# Mutating a nanobody against an ImmA/IrrE family metallo-endopeptidase

The target is an ImmA/IrrE family metallo-endopeptidase from Microbacteriaceae.

Target sequence: MSIHGSRLDDDLLGMFSPTESRIYFDLRLTPIERRSVIAHELGHAYYGHECDNRANERQANIYAARLLIEPEAYARAEVLSSNAHDIADELGVLEILVSTYREHCLHRVGDTTYTDSRMGAGQWLHRFETAPAHA

Starting nanobody, numbered sequentially like the target: QVQLVESGGGLVQAGGSLRLSCAASGSTFSVARTGWYRQAPGKQRELVATISSSGSTYYADSVKGRFTISRDNAKNTVYLQMNSLKPEDTAVYYCRHWIIVDWRYETYWGQGTQVTVSS

Predicted starting complex, target first:
Amino acid sequence: MSIHGSRLDDDLLGMFSPTESRIYFDLRLTPIERRSVIAHELGHAYYGHECDNRANERQANIYAARLLIEPEAYARAEVLSSNAHDIADELGVLEILVSTYREHCLHRVGDTTYTDSRMGAGQWLHRFETAPAHA
Amino acid sequence: QVQLVESGGGLVQAGGSLRLSCAASGSTFSVARTGWYRQAPGKQRELVATISSSGSTYYADSVKGRFTISRDNAKNTVYLQMNSLKPEDTAVYYCRHWIIVDWRYETYWGQGTQVTVSS
């Protein structure tokens, strides 16, 4: 697996080439944006995706969100602001990864119902400490 | 949806200065890059300057040293300071935002603001 910077077509931020075993990221990305893009493409590589579809994109998004977003950092950022854009800026990730993380974390906290500012860092830390098997 | 509001155009004497503003409103999405373009009558639209979200800049040779692009992230506003203006700078100036949505760039254009430099 190799990672290369390239000037990609028009609207693309990154791509995974399974035949080359290579990730491309667009040279116009800042280092912060690049982190999120590479993590997303690593998700495609991890799952062996060969085509774009909604399921594959969702898997790659979840992979990237778990790779880049630490529970403690998320909890601190959420206390400061519940706005996904503000959280993304604080965490140094693209906003779609914050949105992905929220959706996945809320679903995986089990029986506990969370409210806005009262979910707190402790609940996020506890959730990750009790998560099941490793990949 | 994103709306771009341009301001600061007008009539100015050669050698004068103008400051263009491009404010993004109604958006919570990350603005990855902003560019100023200009189009004089009978000519194709040309890139003037760009600034990335981290502040990295590029200038066309025809404006280098005279124009300065800057951004105020708190206001979601990008400025183009134009000094030592020449009649050749007369054009409609457009701002363009590249916004990252999902894993693609989405592009938005302003309506344009007229800059007229008289000799």
């Amino acid at each position: 697996m190799s990672i290369h910077g390239s000037r990609l077509d028009d609207d693309l931020l990154g791509m995974f080439s399974p035949t080359e075993s290579r990730i491309y990221f667009d040279l116009r990305l800042t280092p912060i944006e690049r982190r999120s893009v590479i993590a997303h493409e690593l998700g495609h590589a991890y799952y062996g995706h060969e085509c774009d579809n909604r399921a594959n994109e969702r898997q790659a998004n979840i992979y990237a969100a778990r790779l880049l977003i630490e529970p403690e950092a998320y909890a601190r950022a959420e206390v400061l602001s519940s706005n996904a854009h503000d959280i993304a800026d604080e965490l140094g990730v693209l906003e779609i990864l914050v949105s992905t993380y929220r959706e996945h974390c809320l679903h995986r906290v089990g029986d506990t119902t969370y409210t806005d500012s009262r979910m707190g860092a402790g609940q996020w830390l506890h959730r990750f400490e009790t998560a099941p098997a490793h990949a | 949806q994103v709306q771009l509001v341009e301001s600061g155009g007008g009539l100015v004497q050669a050698g004068g200065s103008l400051r263009l503003s491009c404010a993004a409103s109604g958006s919570t999405f990350s603005v990855a890059r902003t560019g100023w373009y200009r189009q004089a009558p009978g000519k194709q639209r040309e890139l003037v300057a760009t600034i990335s979200s981290s502040g990295s800049t590029y200038y066309a040779d025809s404006v280098k040293g005279r124009f300065t692009i800057s951004r105020d992230n708190a206001k979601n506003t990008v400025y183009l300071q134009m000094n030592s203006l020449k009649p050749e700078d007369t054009a409609v100036y457009y701002c363009r935002h590249w916004i990252i949505v999902d894993w693609r760039y989405e592009t938005y254009w302003g309506q344009g603001t007229q800059v007229t430099v008289s000799s």

Every structure and binding outcome here comes from computation, not from experiment.

## D102V

The binder's D102, in CDR3, rests against the target's helical I96. Compared with the starting design, our initial reference, D102V is predicted to be a much weaker binder. The model cannot place it reliably. Valine looks a natural partner for isoleucine, but the loop may need a polar or unbranched residue here to hold its shape.

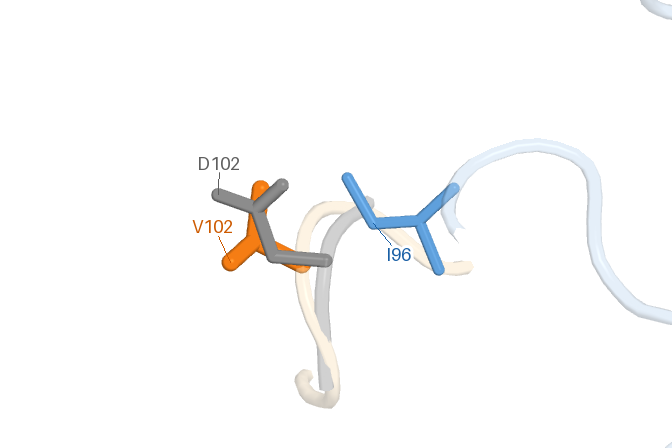
D102V beside target I96, with the old side chain gray, the new one orange and target residues blue. The close-ups each come from a single predicted structure, whose polar contacts are dashed; the text counts only contacts that most of the models share.

## D102N+Y105G

This variant changes D102 along with CDR3's Y105, which lies against target D11, L12 and L13, pairs backbones with D11 and hydrogen-bonds to D26. The prediction is reduced binding, with no trustworthy bound structure. Losing the tyrosine's broad surface is the likelier cause, though the pair does not isolate it.

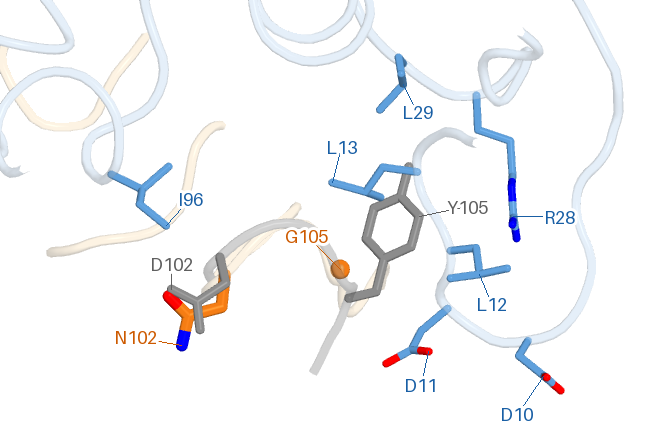
D102N+Y105G with target D10 to L13, R28, L29 and I96.

## Y58N

Y58, in the binder's CDR2, has no persistent contact with the target. The Y58N variant is modelled to associate more readily and becomes the reference. The asparagine makes no lasting contact either, so the interface does not explain the gain.

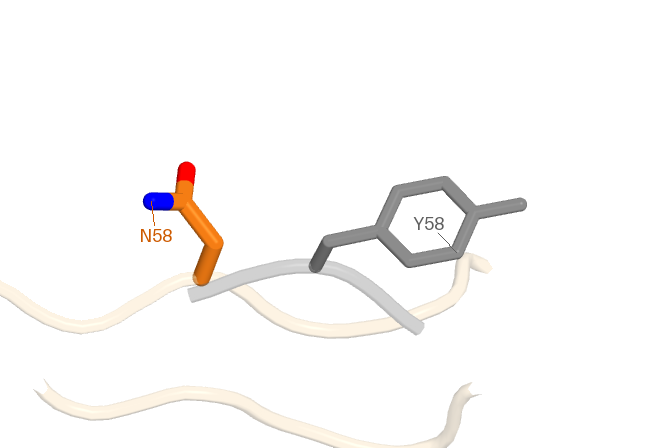
Y58N, with no target residue near enough to draw.

## S53I

The binder's S53, also in CDR2, hydrogen-bonds to E33 on a target helix. Bearing S53I, the nanobody is expected to bind less strongly. Isoleucine only grazes target T30 and cannot donate a side-chain hydrogen bond, which probably leaves the carboxylate less well satisfied.

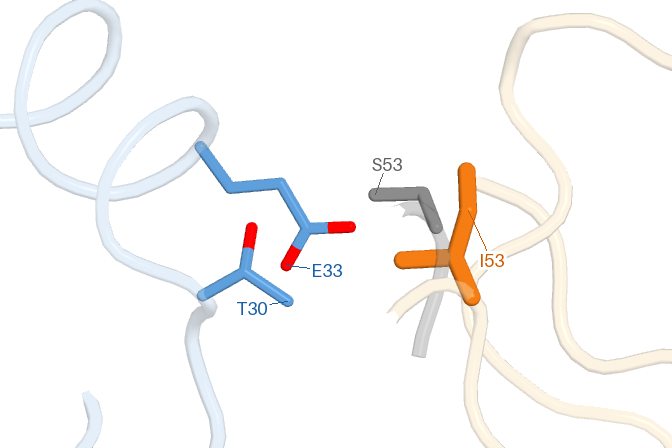
S53I near target T30 and E33.

## S53L+D102E

Here the same serine becomes leucine, while D102, lightly touching target I96, grows by a methylene. The result is a weaker predicted binder. E102 sits more fully against I96, but L53 merely brushes target E33. As with isoleucine, I suspect the missing hydrogen bond.

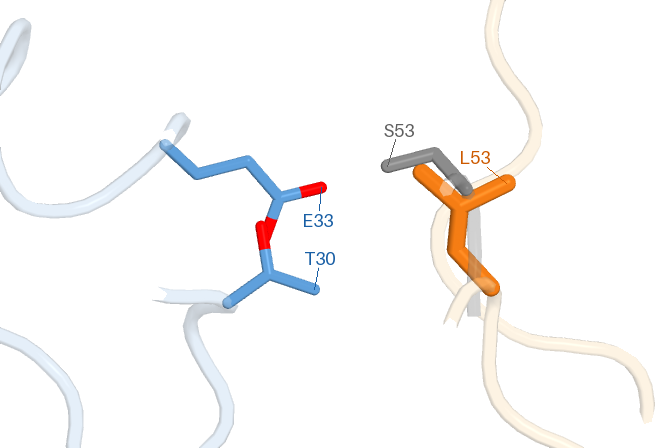
S53L near target T30 and E33.

## S30T+W103S

In CDR1, S30 hydrogen-bonds to target H85. In CDR3, W103 nestles among target S36, V37, H40, N61, L94, I96 and L97, hydrogen-bonding to H40 and N61. Changing both sharply reduces predicted binding, and no dependable complex emerges. Serine could hardly fill the tryptophan's largely helical pocket, so W103S is the main suspect.

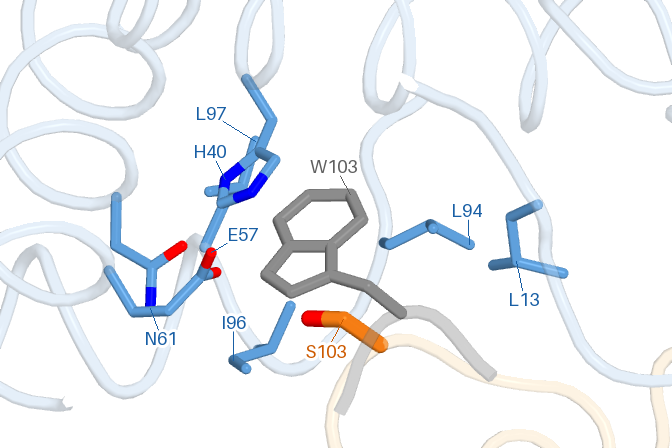
W103S overlaid on the earlier design's pose, with target H40, N61, L94, I96 and L97.

## W103K+R104E

This pair replaces the tryptophan and its neighbour R104, which forms a salt bridge with target D11. The variant is computed to associate far less readily, and its position is uncertain. Lysine would put a charge in a partly hydrophobic pocket, and glutamate would face an aspartate; either could be costly.

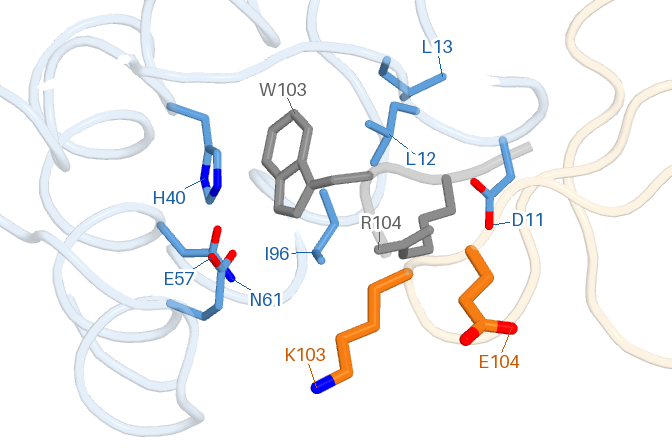
W103K+R104E overlaid on the earlier design's pose, with target D11 to L13, H40, N61 and I96.

## R33K+R104D

The binder's R33, in CDR1, lies against target R28 despite their like charges and hydrogen-bonds to its backbone; R104 pairs with target D11. With both replaced, the nanobody is predicted to bind far less strongly and finds no convincing placement. An acid facing D11 is again plausibly harmful, though lysine may also be a poor stand-in for arginine.

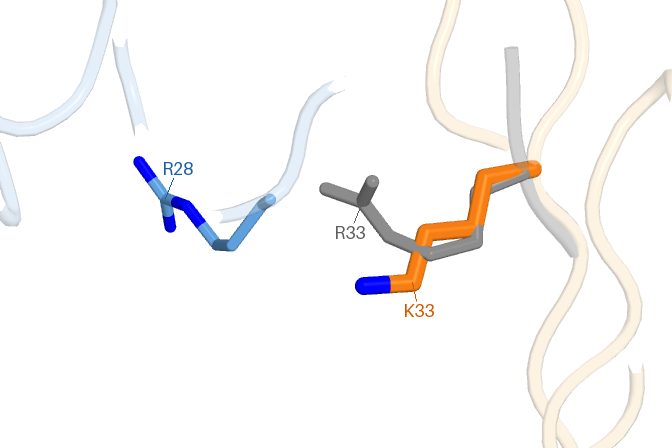
R33K overlaid on the earlier design's pose, beside target R28.

## A32S+D102N

The binder's A32, in CDR1, just reaches target E33, and D102 just reaches I96. This variant is a stronger predicted binder and becomes the reference. S32 gains a hydrogen bond to E33, N102 keeps the light contact, and binder R33 eases away from the like charge of target R28.

The new bond is an attractive explanation, but the mutations share the credit. Asparagine is evidently tolerated at 102, which points to Y105G in the earlier pair.

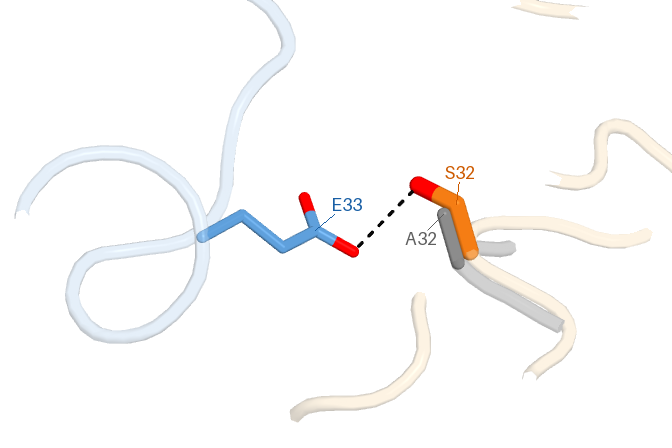
A32S beside target E33.

## R33T

The binder's R33 still hydrogen-bonds to the backbone of target R28. Substituting threonine greatly reduces predicted binding. T33 makes no stable contact, and binder S54 loses its contact with target T30. Arginine's reach and hydrogen bonding seem to be worth the nearby like charge.

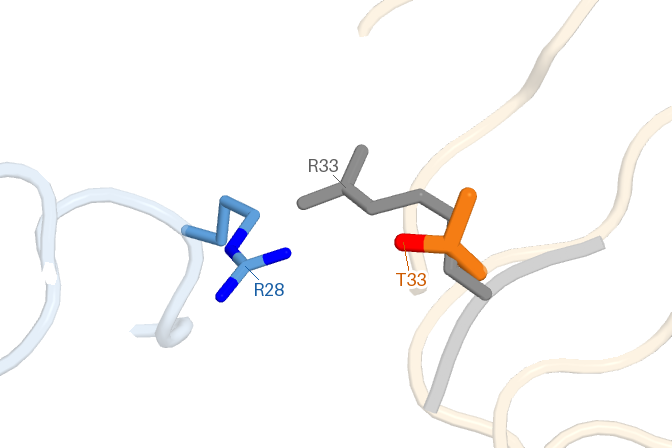
R33T beside target R28.

## Y105V

Y105 continues to link the target's D11 to L13 loop with D26 on a strand. The valine variant is modelled to associate far less readily, with no well-defined complex. Valine is hydrophobic but presumably too short to cover the loop, and it has no hydroxyl for D26.

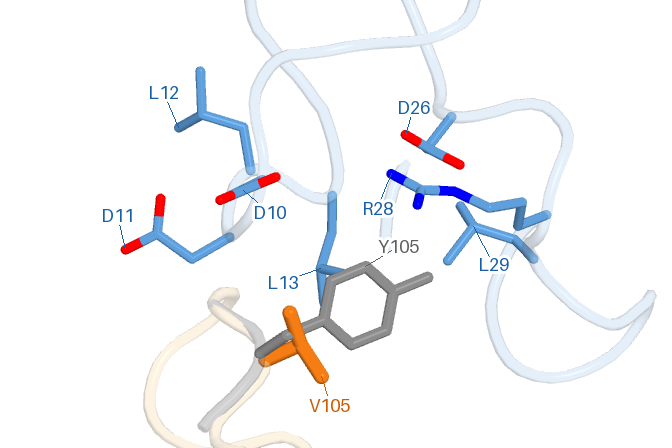
Y105V with target D10 to L13, D26, R28 and L29.

## S54D

The binder's S54, in CDR2, sits against target T30. Carrying S54D, the nanobody is expected to bind more strongly, and this becomes the reference. Aspartate keeps that contact, while binder R33 settles back against target R28. A negative charge may suit the start of the helix at target P31, although no new hydrogen bond supports that idea.

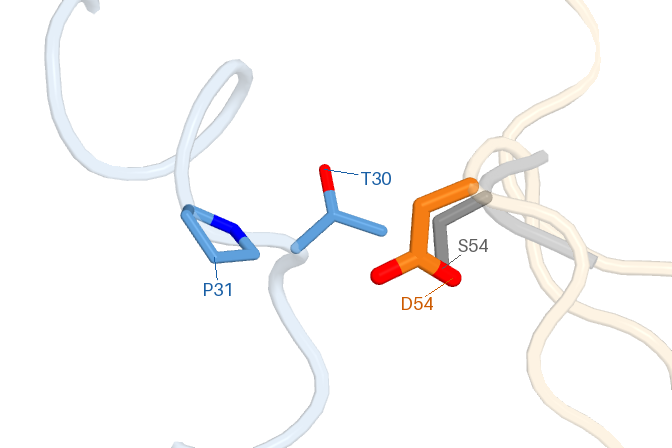
S54D beside target T30 and P31.

## S52P+N102T

CDR2's S52 skims target T30, and N102 skims target I96. Together these mutations give a weaker predicted binder. P52 still grazes T30, and T102 grazes target L13 and I96, but binder S53 loses its hydrogen bond to E33. Proline may distort CDR2, or threonine may share valine's apparent branching problem.

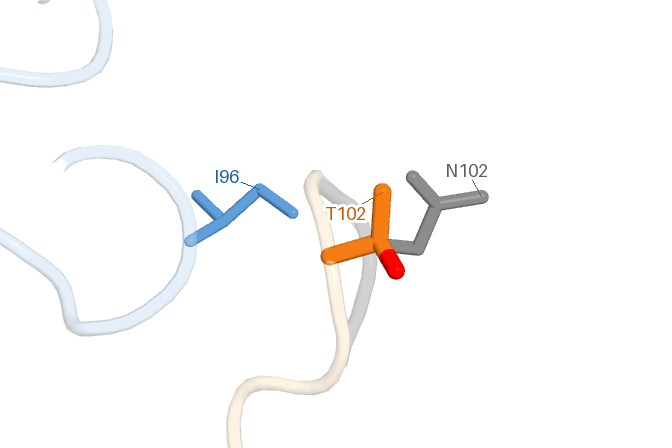
N102T beside target I96.

## Y105F

This mutation removes only the hydroxyl through which binder Y105 hydrogen-bonds to target D26. Predicted binding falls. Phenylalanine keeps the backbone pairing with D11 and touches target R28 and L29, but gives up the L12 contact and the D26 bond. The ring apparently does much of the work, and the hydroxyl adds to it.

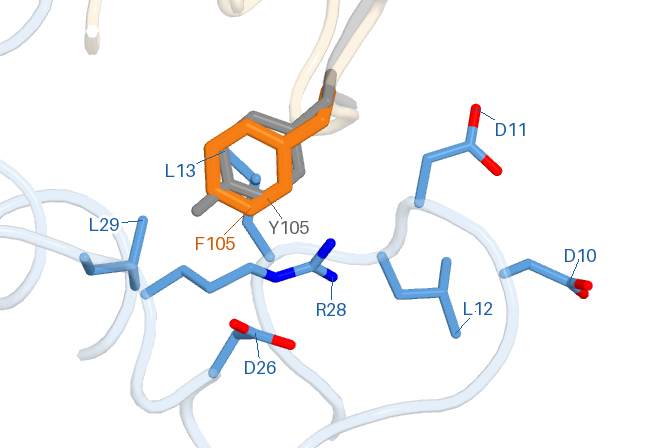
Y105F with target D10 to L13, D26, R28 and L29.

## R104Y

The binder's R104 lies along target D11 and forms a salt bridge with it. The R104Y variant is computed to associate about as readily as the reference, which stays unchanged. Tyrosine rests on target D11 and L12, and binder N102 moves more snugly against I96. The salt bridge therefore looks dispensable when added packing compensates.

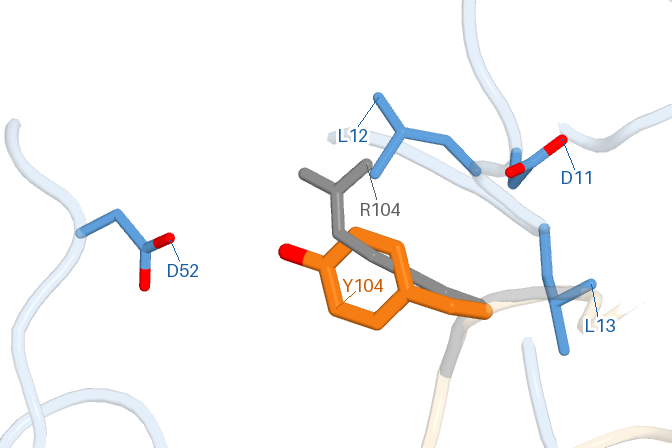
R104Y with target D11, L12, L13 and D52.

## D54G

The binder's D54 leans on target T30. With glycine there, the nanobody is predicted to bind less strongly. The T30 contact dwindles, and extra flexibility may loosen CDR2. Both serine and glycine trail aspartate, consistent with a benefit from its size or charge.

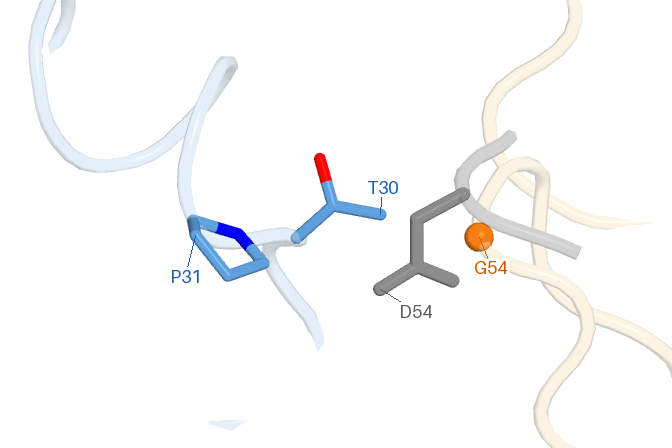
D54G beside target T30 and P31.

## Y105R

Arginine now replaces the tyrosine that covers target D11 to L13 and hydrogen-bonds to D26. This is a much weaker predicted binder. R105 keeps the D11 backbone pairing, forms a salt bridge with D26 and hydrogen-bonds to the D10 backbone, but sits near the positive target R28.

Elsewhere, binder T28 and S30 gain contacts around target E95, while binder R33 loses its packing against R28 and S53 its bond to E33. Repulsion and the missing ring may shift the whole binder, outweighing the new polar contacts.

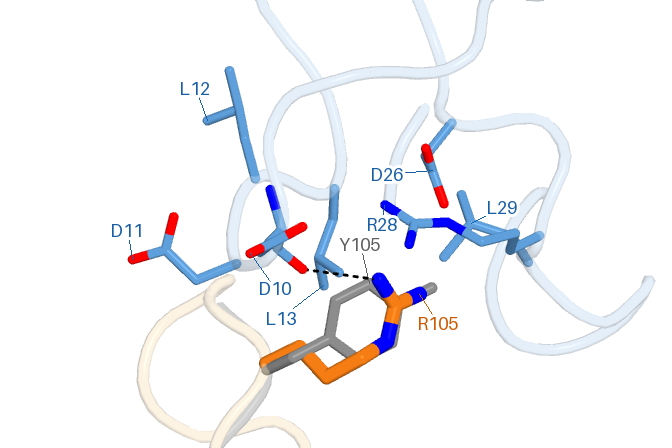
Y105R with target D10 to L13, D26, R28 and L29.

## S30N+S52R

The binder's S30 now only brushes target H85, and S52 only brushes target T30. Changing both enhances predicted binding, and the variant becomes the reference. N30 hydrogen-bonds to target E95, while R52 lies against T30 and hydrogen-bonds to the backbone of target R28 and L29. Longer polar side chains seem to turn marginal contacts into useful ones, though their contributions cannot be separated.

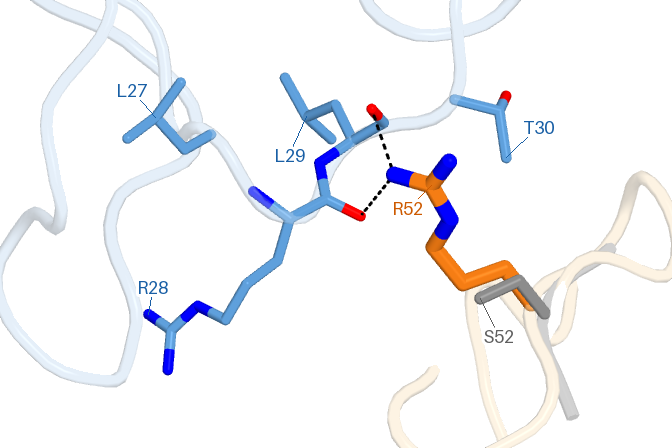
S52R beside target L27, R28, L29 and T30.

## The resulting design

The best design overall carries S30N+A32S+S52R+S54D+Y58N+D102N. It is predicted to bind far more strongly than the starting nanobody, with a confidently modelled interface.

Final sequence: QVQLVESGGGLVQAGGSLRLSCAASGSTFNVSRTGWYRQAPGKQRELVATIRSDGSTNYADSVKGRFTISRDNAKNTVYLQMNSLKPEDTAVYYCRHWIIVNWRYETYWGQGTQVTVSS

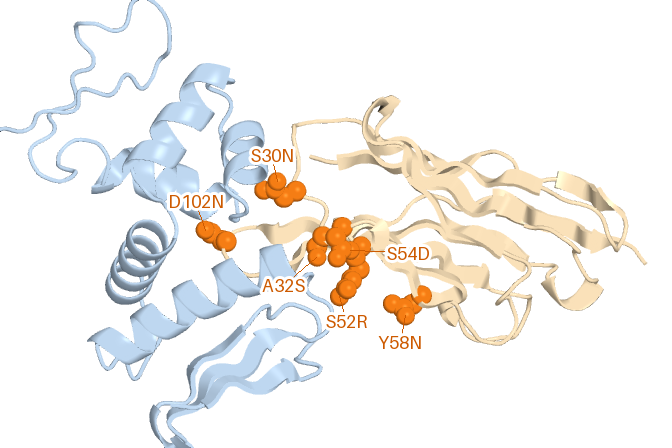
The final complex, with the target pale blue, the binder pale orange and side chains that differ from the start as orange spheres.

## What this target wants

The predictions favor an aromatic core in CDR3. Binder W103 fills the pocket around target H40, N61 and L94 to L97, although it was only replaced in pairs. Y105 supplies both a ring for the D11 to L13 loop and a hydroxyl for D26. I100, never mutated, covers target L13, E33 and L94. Position 104 accepts arginine or tyrosine, and 102 accepts aspartate or asparagine.

Around that core, the predictions favor polar side chains on the binder: serines at 32 and 53 for target E33, asparagine at 30 for E95, arginines at 33 and 52 along the R28 to T30 loop, and aspartate at 54 against T30. Asparagine at 58 helps for no evident reason.

They disfavor replacing Y105, shortening R33, and placing valine at 102, bulky hydrophobes at 53 or glycine at 54. On the weaker evidence of paired mutations, they also argue against giving up W103, proline at 52, and an acid at 104 facing target D11.